Target, a GNAT family N-acetyltransferase: MPTTSLPAFRTATAADIPAIVTLVESAYRGDSGRLGWTTESDLLDGRRTDAEGVAALLDQADSVILLAERDGELLACCHVERQQEAGYFGMFAVNPLLQNGGIGKALLAEAERYAREQWQCLAMRMTVIEQRAELIEWYERRGYQRTGEYRPFPYGDERFGIPRRDDLRFEWMVKTLGCVA

Starting binder, an antibody Fv: VH: QVQLVESGGGVVRPGRSLRLSCAASGFTFSKYAMNWVRQAPGKGLEWVAYINLNGSEKYYRDSVKGRFTISRDDSKNTLYLQMNSLRTEDTAVYYCARAEMYLRGFDYYLDYIDVWGLGTTVTVSS VL: DIVMTQSPLSLSVTPGEPASISCRSSQSFLEIFASRNVDWYLQKPGHSPQLLIYLVSKRFSGVPDRFSGSGSGTEYTLKISRVEAEDVGVYYCMQDNLGLYTFGQGTKLEIK

A model of the two together, with the target as the first chain:
Amino acid sequence: MPTTSLPAFRTATAADIPAIVTLVESAYRGDSGRLGWTTESDLLDGRRTDAEGVAALLDQADSVILLAERDGELLACCHVERQQEAGYFGMFAVNPLLQNGGIGKALLAEAERYAREQWQCLAMRMTVIEQRAELIEWYERRGYQRTGEYRPFPYGDERFGIPRRDDLRFEWMVKTLGCVA
Amino acid sequence: QVQLVESGGGVVRPGRSLRLSCAASGFTFSKYAMNWVRQAPGKGLEWVAYINLNGSEKYYRDSVKGRFTISRDDSKNTLYLQMNSLRTEDTAVYYCARAEMYLRGFDYYLDYIDVWGLGTTVTVSS
Amino acid sequence: DIVMTQSPLSLSVTPGEPASISCRSSQSFLEIFASRNVDWYLQKPGHSPQLLIYLVSKRFSGVPDRFSGSGSGTEYTLKISRVEAEDVGVYYCMQDNLGLYTFGQGTKLEIK
Repeated sequence: MPTTSLPAFRTATAADIPAIVTLVESAYRGDSGRLGWTTESDLLDGRRTDAEGVAALLDQADSVILLAERDGELLACCHVERQQEAGYFGMFAVNPLLQNGGIGKALLAEAERYAREQWQCLAMRMTVIEQRAELIEWYERRGYQRTGEYRPFPYGDERFGIPRRDDLRFEWMVKTLGCVA
Repeated sequence: QVQLVESGGGVVRPGRSLRLSCAASGFTFSKYAMNWVRQAPGKGLEWVAYINLNGSEKYYRDSVKGRFTISRDDSKNTLYLQMNSLRTEDTAVYYCARAEMYLRGFDYYLDYIDVWGLGTTVTVSS
Repeated sequence: DIVMTQSPLSLSVTPGEPASISCRSSQSFLEIFASRNVDWYLQKPGHSPQLLIYLVSKRFSGVPDRFSGSGSGTEYTLKISRVEAEDVGVYYCMQDNLGLYTFGQGTKLEIK
């Protein structure tokens, strides 16, 4: 039997934008999103991203989109940027049919390596809608801690989706990446 | 041209009330969070209150909680500050301030004040 | 609660010379994890405050390139490479602390 190839990681370019938009929308919204544990469909309506939003992330300094691929197929993506001494991890999307296969864990580890090595970041941070209990628990298993620090959900700004509830807010989560004196 | 113009300041005795207004023009008012910031005579800037885009979230500095109420009327492009039970330490120039949201992509934002009003003076004295 | 401490509180500068203003935030046990936005404002005599620098280091539209911001963790700095007469006024740093804004005490800049 042939050896199963490990996923390969690379940074995205503008040519990857359509595939990234498709993957992110499938993971966060719509009927296919309801098949995965990263979905926001019960909390938010409307589109979550578009080509212009993804392009803006690629155009920023100290900002990359990491892709996990195997055999030419995009399996997962995330956004990583430097925010002073910490990295920020967002736009985390895994193909809904593959979310139980360890691809997400591998991509998060690669994001942590990238921030630590490319930017000497001391920590990795993200915001998570606090109602997404399964996602929070998943991050906790990867060594992330809930901070108890919150940021209001931006009600009225449809760029974040159209809320289905009035009690949404973001919580910061954080993990120490090691000492880079 | 983006503009914020405050009104409603004046001289009042302690324990009385005033209502400040801030007329906004030159931008879509309903797409911005808004603030009141004050400056006592000869002193620095002091944040007072915040209201988000749709008015569902309001925050206050501790010294004004329970006495001041921030509100907005998007149909009139107007921000308000109702100030009750005024004290001499509330004497200041009050600025209306617009918060711009800087989006870092998908699920992260920061706020900063990008536009300030002209200010209106409130004097609380016996 | 976060306290923003500016240094110096007053500064006299010869025109054409550089100036530097620092701002230190107080932070809790989680300082390494509490990376926050720091902005800089100038209030010219008799005027409302105006934004100079946002997101630690980004110059606001129309701000001359002689102004620059930097910093990380608890220490942030505004630099003016060559002070001009129109730069007089009071400079404030500000930190957004989870929906609560905290200003530094101000640094008054004067021309010698």

The site on the target spanned strands bearing E81, Y88, E149, R151 and W172, a loop around P154, and helical residues including V24, Y28, R159 and F160. Binder residues are marked heavy or light, numbered sequentially along each chain; unmarked residues belong to the target. Every gain, loss and tie described here was a computational estimate, as was every structure, and none was measured.

Round 1 assessed heavy Y109->Q with light L98->D, and predicted binding was weaker than that of the start, the initial running best. Heavy Y109 had rested against target R151, P154, F160 and F170 and hydrogen-bonded to the P152 backbone, while light L98 met E149. The polar replacements may have sacrificed that packing, but the variant could not be placed reliably on the target.

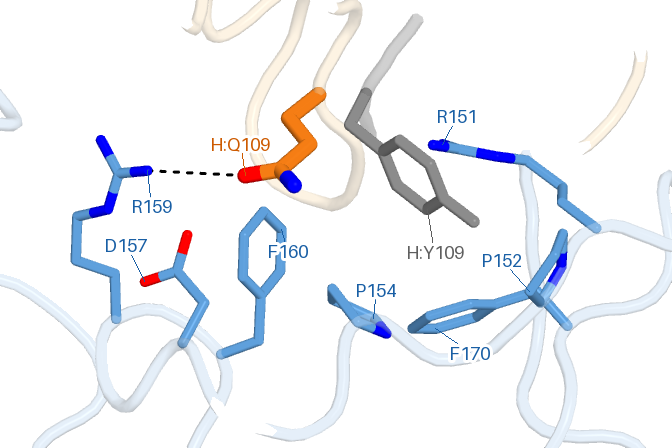
Heavy Y109->Q, with the old side chain gray, the new one orange, and target residues including R151, P154 and F160 blue. Each close-up shows one of several predicted models, with close polar atoms joined by dashes; a bond that most other predictions lack is treated as absent in the text.

Round 2 set heavy Y109->R and light I32->L against the running best, and the predicted advantage went to the running best. Light I32 had touched target L122. Arginine at heavy 109 plausibly suited neither the nonpolar patch nor the positive R151, although the modelled complex was too uncertain to show new contacts.

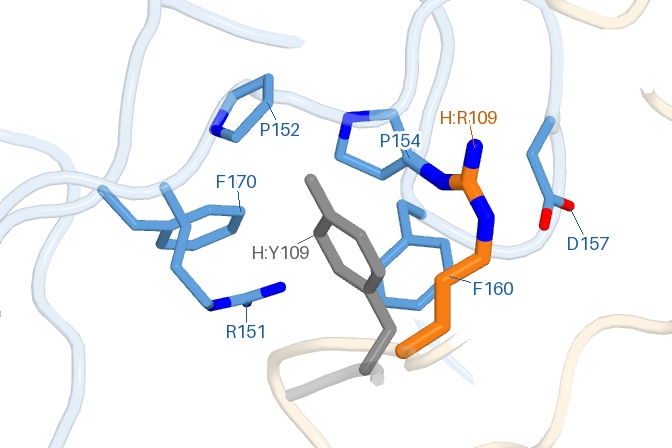
Heavy Y109->R beside target R151, P154 and F160.

In round 3, with heavy N52->M and light F33->A, the binder's predicted hold was far stronger. The asparagine had only grazed the target, whereas methionine lay against P152 and P154, a good nonpolar match. Alanine kept the backbone hydrogen bond to R125 and the contact with V174, exchanging A123 and T176 for T147. Either substitution could have driven the gain, and both were carried forward.

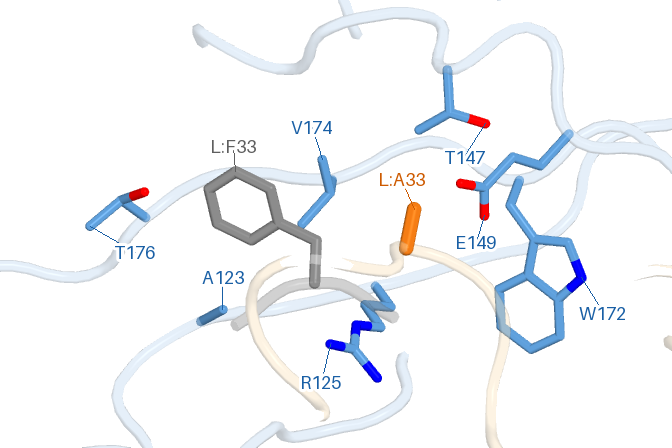
Light F33->A near target R125, T147 and V174.

With heavy Y108->L and heavy Y109->L in place in round 4, computed binding stayed about level. The tyrosines' hydrogen bonds to target Q83 and P152 disappeared, but heavy L108 still met Y88 and W172, and heavy L109 still met P154 and F160. This suggested that nonpolar coverage mattered more than those bonds. Neither leucine was kept.

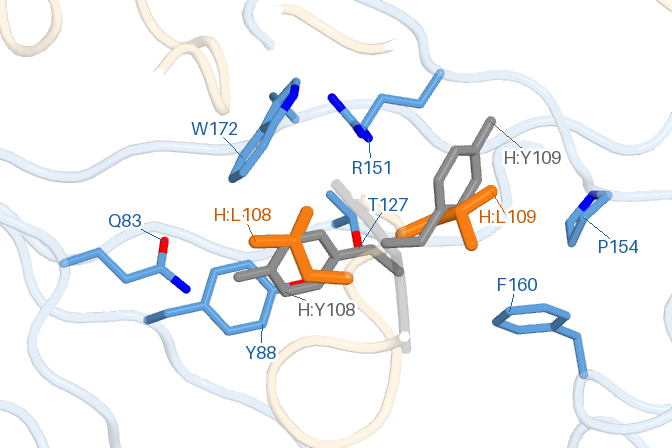
Heavy Y108->L and Y109->L among target Y88, W172, P154 and F160.

In round 5, the predicted effect of heavy L103->I with heavy Y109->S was unfavorable. Isoleucine preserved the contacts with target R159 and F160, but serine merely brushed R151. The likelier cause was therefore the small serine's failure to reach P154 and F160.

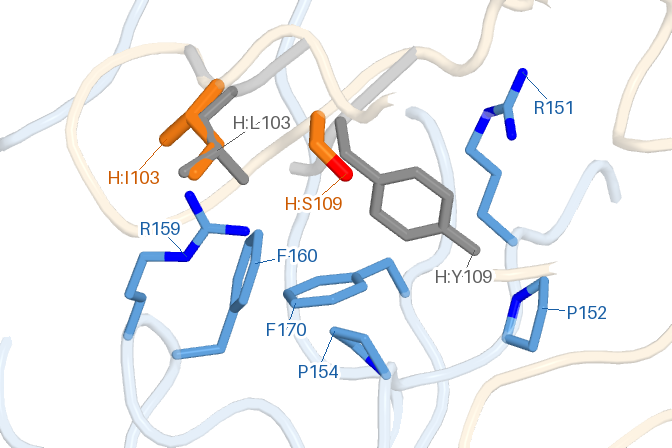
Heavy Y109->S and L103->I near target R151, P154, R159 and F160.

Round 6 put heavy L53->T and light L98->H on the binder, and modelled affinity decreased relative to the running best. Threonine traded packing against target D157 for a hydrogen bond to the Y155 backbone. Histidine lost the leucine's contact with E149 and hardly reached R151. The new bond apparently did not repay the lost packing.

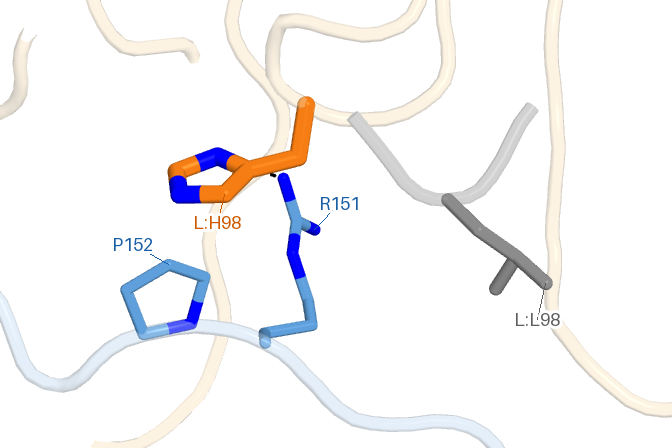
Light L98->H near target R151 and P152, with the old binder superimposed on the new pose.

Round 7 assessed heavy L103->V with light V56->T, and predicted binding was stronger than that of the running best. The local contacts did not explain this: heavy 103 still lay against target R159 and F160, and light 56 still only skimmed Q84. Nearby, however, heavy R104 gained contact with L57 and hydrogen bonds to S63 and the A56 backbone, so the smaller valine may have let the CDR-H3 loop settle differently. Both substitutions were kept.

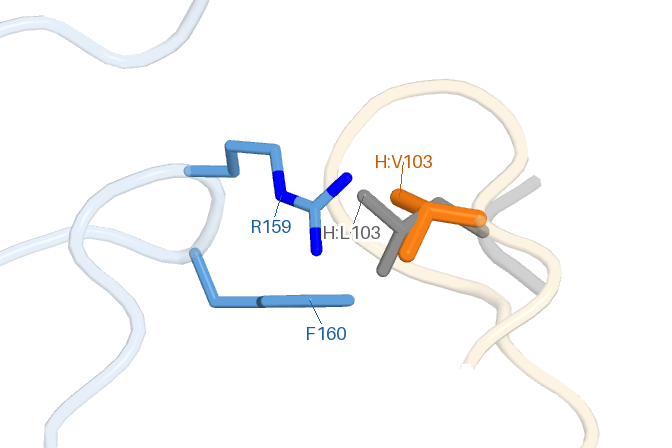
Heavy L103->V beside target R159 and F160.

Round 8 compared heavy G105->R plus light L98->Y with the running best, which held the computed advantage. Where glycine had scarcely met target L57, arginine reached L57, H79 and Y88 and formed a salt bridge with E81. Tyrosine, like the leucine before it, leaned on R151. Yet heavy Y102 lost its bond to Q60, heavy R104 its bond to A56, and heavy F106 its contact with V24. The arginine's gains may have come at its neighbors' expense.

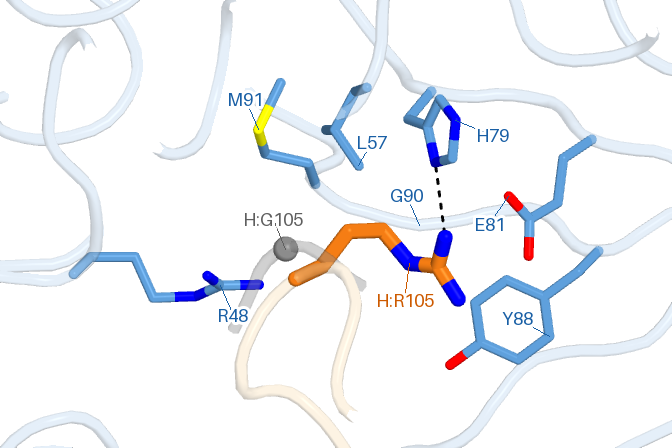
Heavy G105->R among target L57, H79, E81 and Y88.

In round 9, with heavy M52->R, heavy R104->I and light A33->F, the predicted hold was far weaker. Isoleucine touched target Y88 but could not replace the arginine's salt bridge to E81 or its bonds to A56 and S63. Heavy 52 shifted from P154 to P152, and light 33 left E149 and W172 for A123 and V174. Losing the polar network probably hurt, though both round 3 substitutions were lost too.

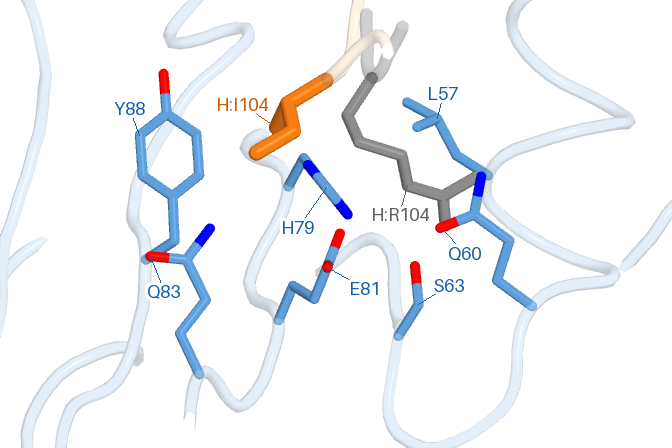
Heavy R104->I near target L57, S63, E81 and Y88.

With heavy R104->S and heavy Y109->K in place in round 10, computed binding fell sharply. Serine offered target E81 a hydrogen bond in place of the arginine's wider network. Lysine formed its own salt bridge with E81 but abandoned P154 and F160. Pairing that charge was seemingly no substitute for the original arrangement.

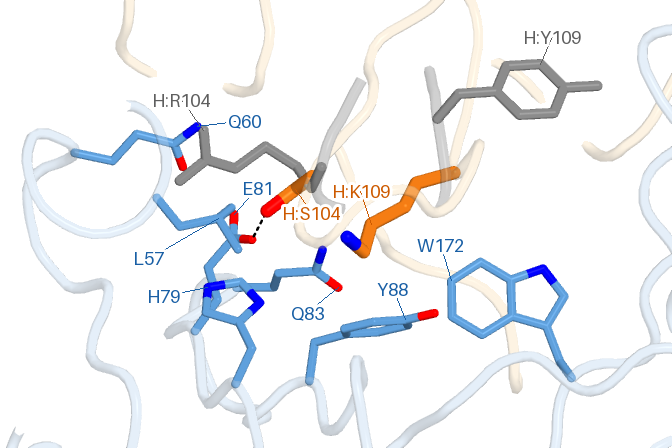
Heavy Y109->K and R104->S near target L57, E81 and Y88.

In round 11, the predicted effect of heavy V103->F with light R36->Q was strongly unfavorable. Phenylalanine retained target R159 and F160, while glutamine kept a backbone bond to Q84 and removed a positive charge near R125, so the local contacts gave no clear reason. Elsewhere, hydrogen bonds from the heavy D107 backbone to Y88 and from light K58 to Q60 vanished, perhaps because the bulkier ring shifted the binder.

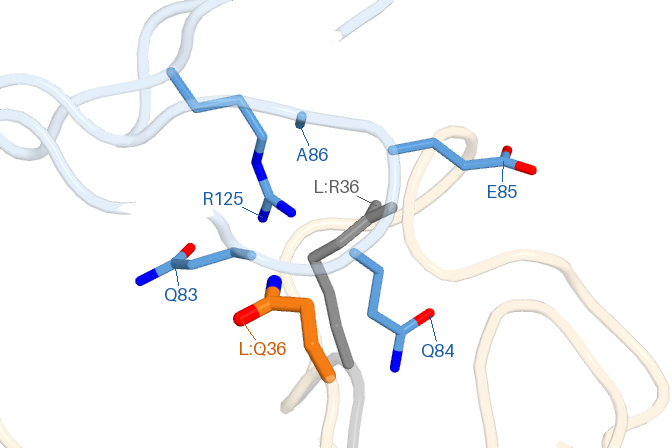
Light R36->Q near target Q83, Q84 and R125.

Round 12 introduced heavy L110->Q, light I32->S and light T56->V, and modelled affinity increased over the running best. All three positions had been making only marginal contact. Now glutamine hydrogen-bonded to target R151, serine hydrogen-bonded to E149, and the restored valine sat against Q84. Polar side chains plausibly suited the charged strand better than leucine and isoleucine had. All three were carried forward, their separate shares unknown.

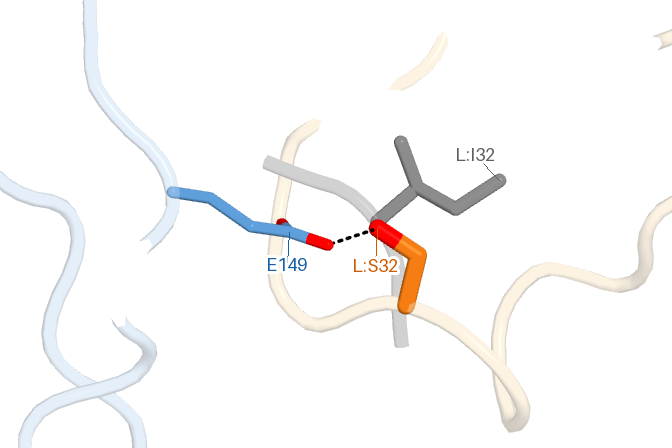
Light I32->S beside target E149.

Round 13 assessed heavy F106->V, heavy Y108->Q and light F29->R, and predicted binding was far weaker than that of the running best. The heavy F106 ring had spanned target V24, Y28, R48, T49 and M91, whereas valine reached only R48 and M91. Glutamine retained Y88 and W172 and bonded to Q83, while arginine gave up E85 and A86 and barely reached R125. Lost aromatic packing was a likely cause, though no single ring could be blamed.

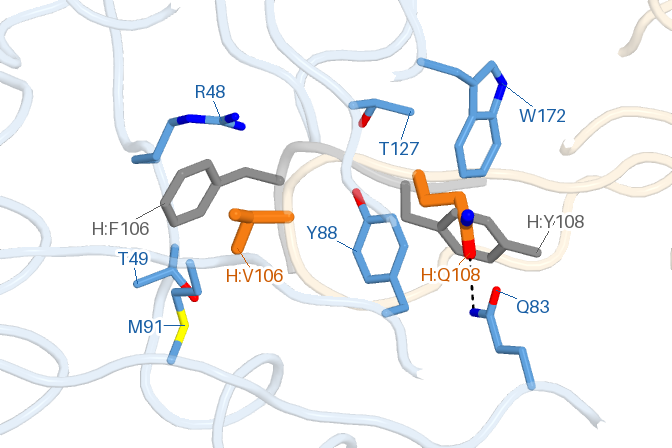
Heavy F106->V and Y108->Q among target R48, M91, Y88 and W172.

Round 14 set heavy Y109->W and light S32->N against the running best, and the running best kept the predicted advantage. Tryptophan preserved the tyrosine's contacts and added packing against target P152 and F170. However, heavy F106 no longer lay against V24, Y28 and R48, and asparagine lost the serine's bond to E149. Either loss may have outweighed the larger ring's gains.

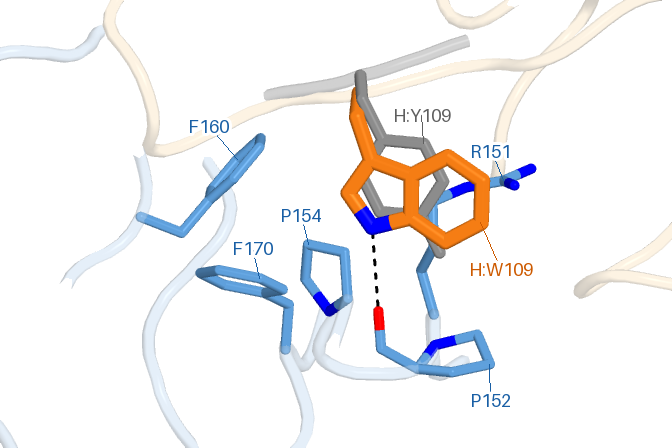
Heavy Y109->W among target R151, P152, P154, F160 and F170.

The best design overall came from round 12 and was predicted to bind far better than the start. It carried heavy N52->M, L103->V and L110->Q, with light I32->S and F33->A.

Final sequence: VH: QVQLVESGGGVVRPGRSLRLSCAASGFTFSKYAMNWVRQAPGKGLEWVAYIMLNGSEKYYRDSVKGRFTISRDDSKNTLYLQMNSLRTEDTAVYYCARAEMYVRGFDYYQDYIDVWGLGTTVTVSS VL: DIVMTQSPLSLSVTPGEPASISCRSSQSFLESAASRNVDWYLQKPGHSPQLLIYLVSKRFSGVPDRFSGSGSGTEYTLKISRVEAEDVGVYYCMQDNLGLYTFGQGTKLEIK

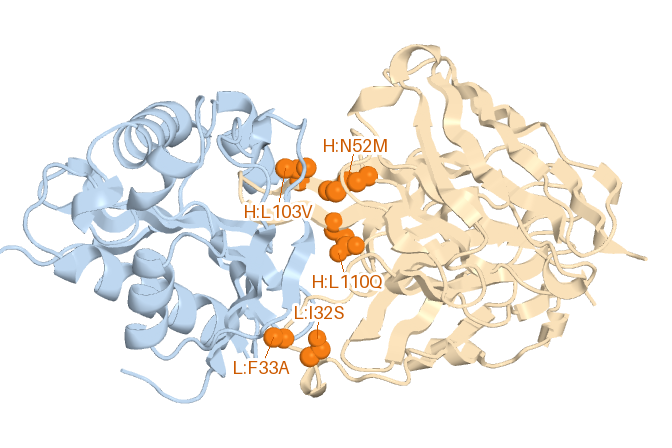
The whole final complex, with the target pale blue, the binder pale orange, and side chains that differ from the start as orange spheres.

The predictions favored an interface carried by CDR-H3, although substitutions always came in groups and each preference remained an inference. Heavy 104 suited an arginine reaching target E81, S63 and A56, and heavy 106 an aromatic ring against V24, Y28 and M91. Heavy D107, never varied, supplied hydrogen bonds around Y88. Heavy 108 and 109 accepted tyrosine or leucine, and heavy 103 did best with a compact valine. Around this core, the predictions favored methionine at heavy 52 against the target's prolines, a small alanine at light 33, and neutral hydrogen-bonding side chains at heavy 110 and light 32, facing R151 and E149.

They disfavored variants with small polar or charged residues, glutamine or tryptophan at heavy 109, added bulk at heavy 103 or 105, or replacements for heavy R104, heavy F106 or light L98. Extra contacts at one position were no guarantee of better predicted binding when neighboring residues lost theirs.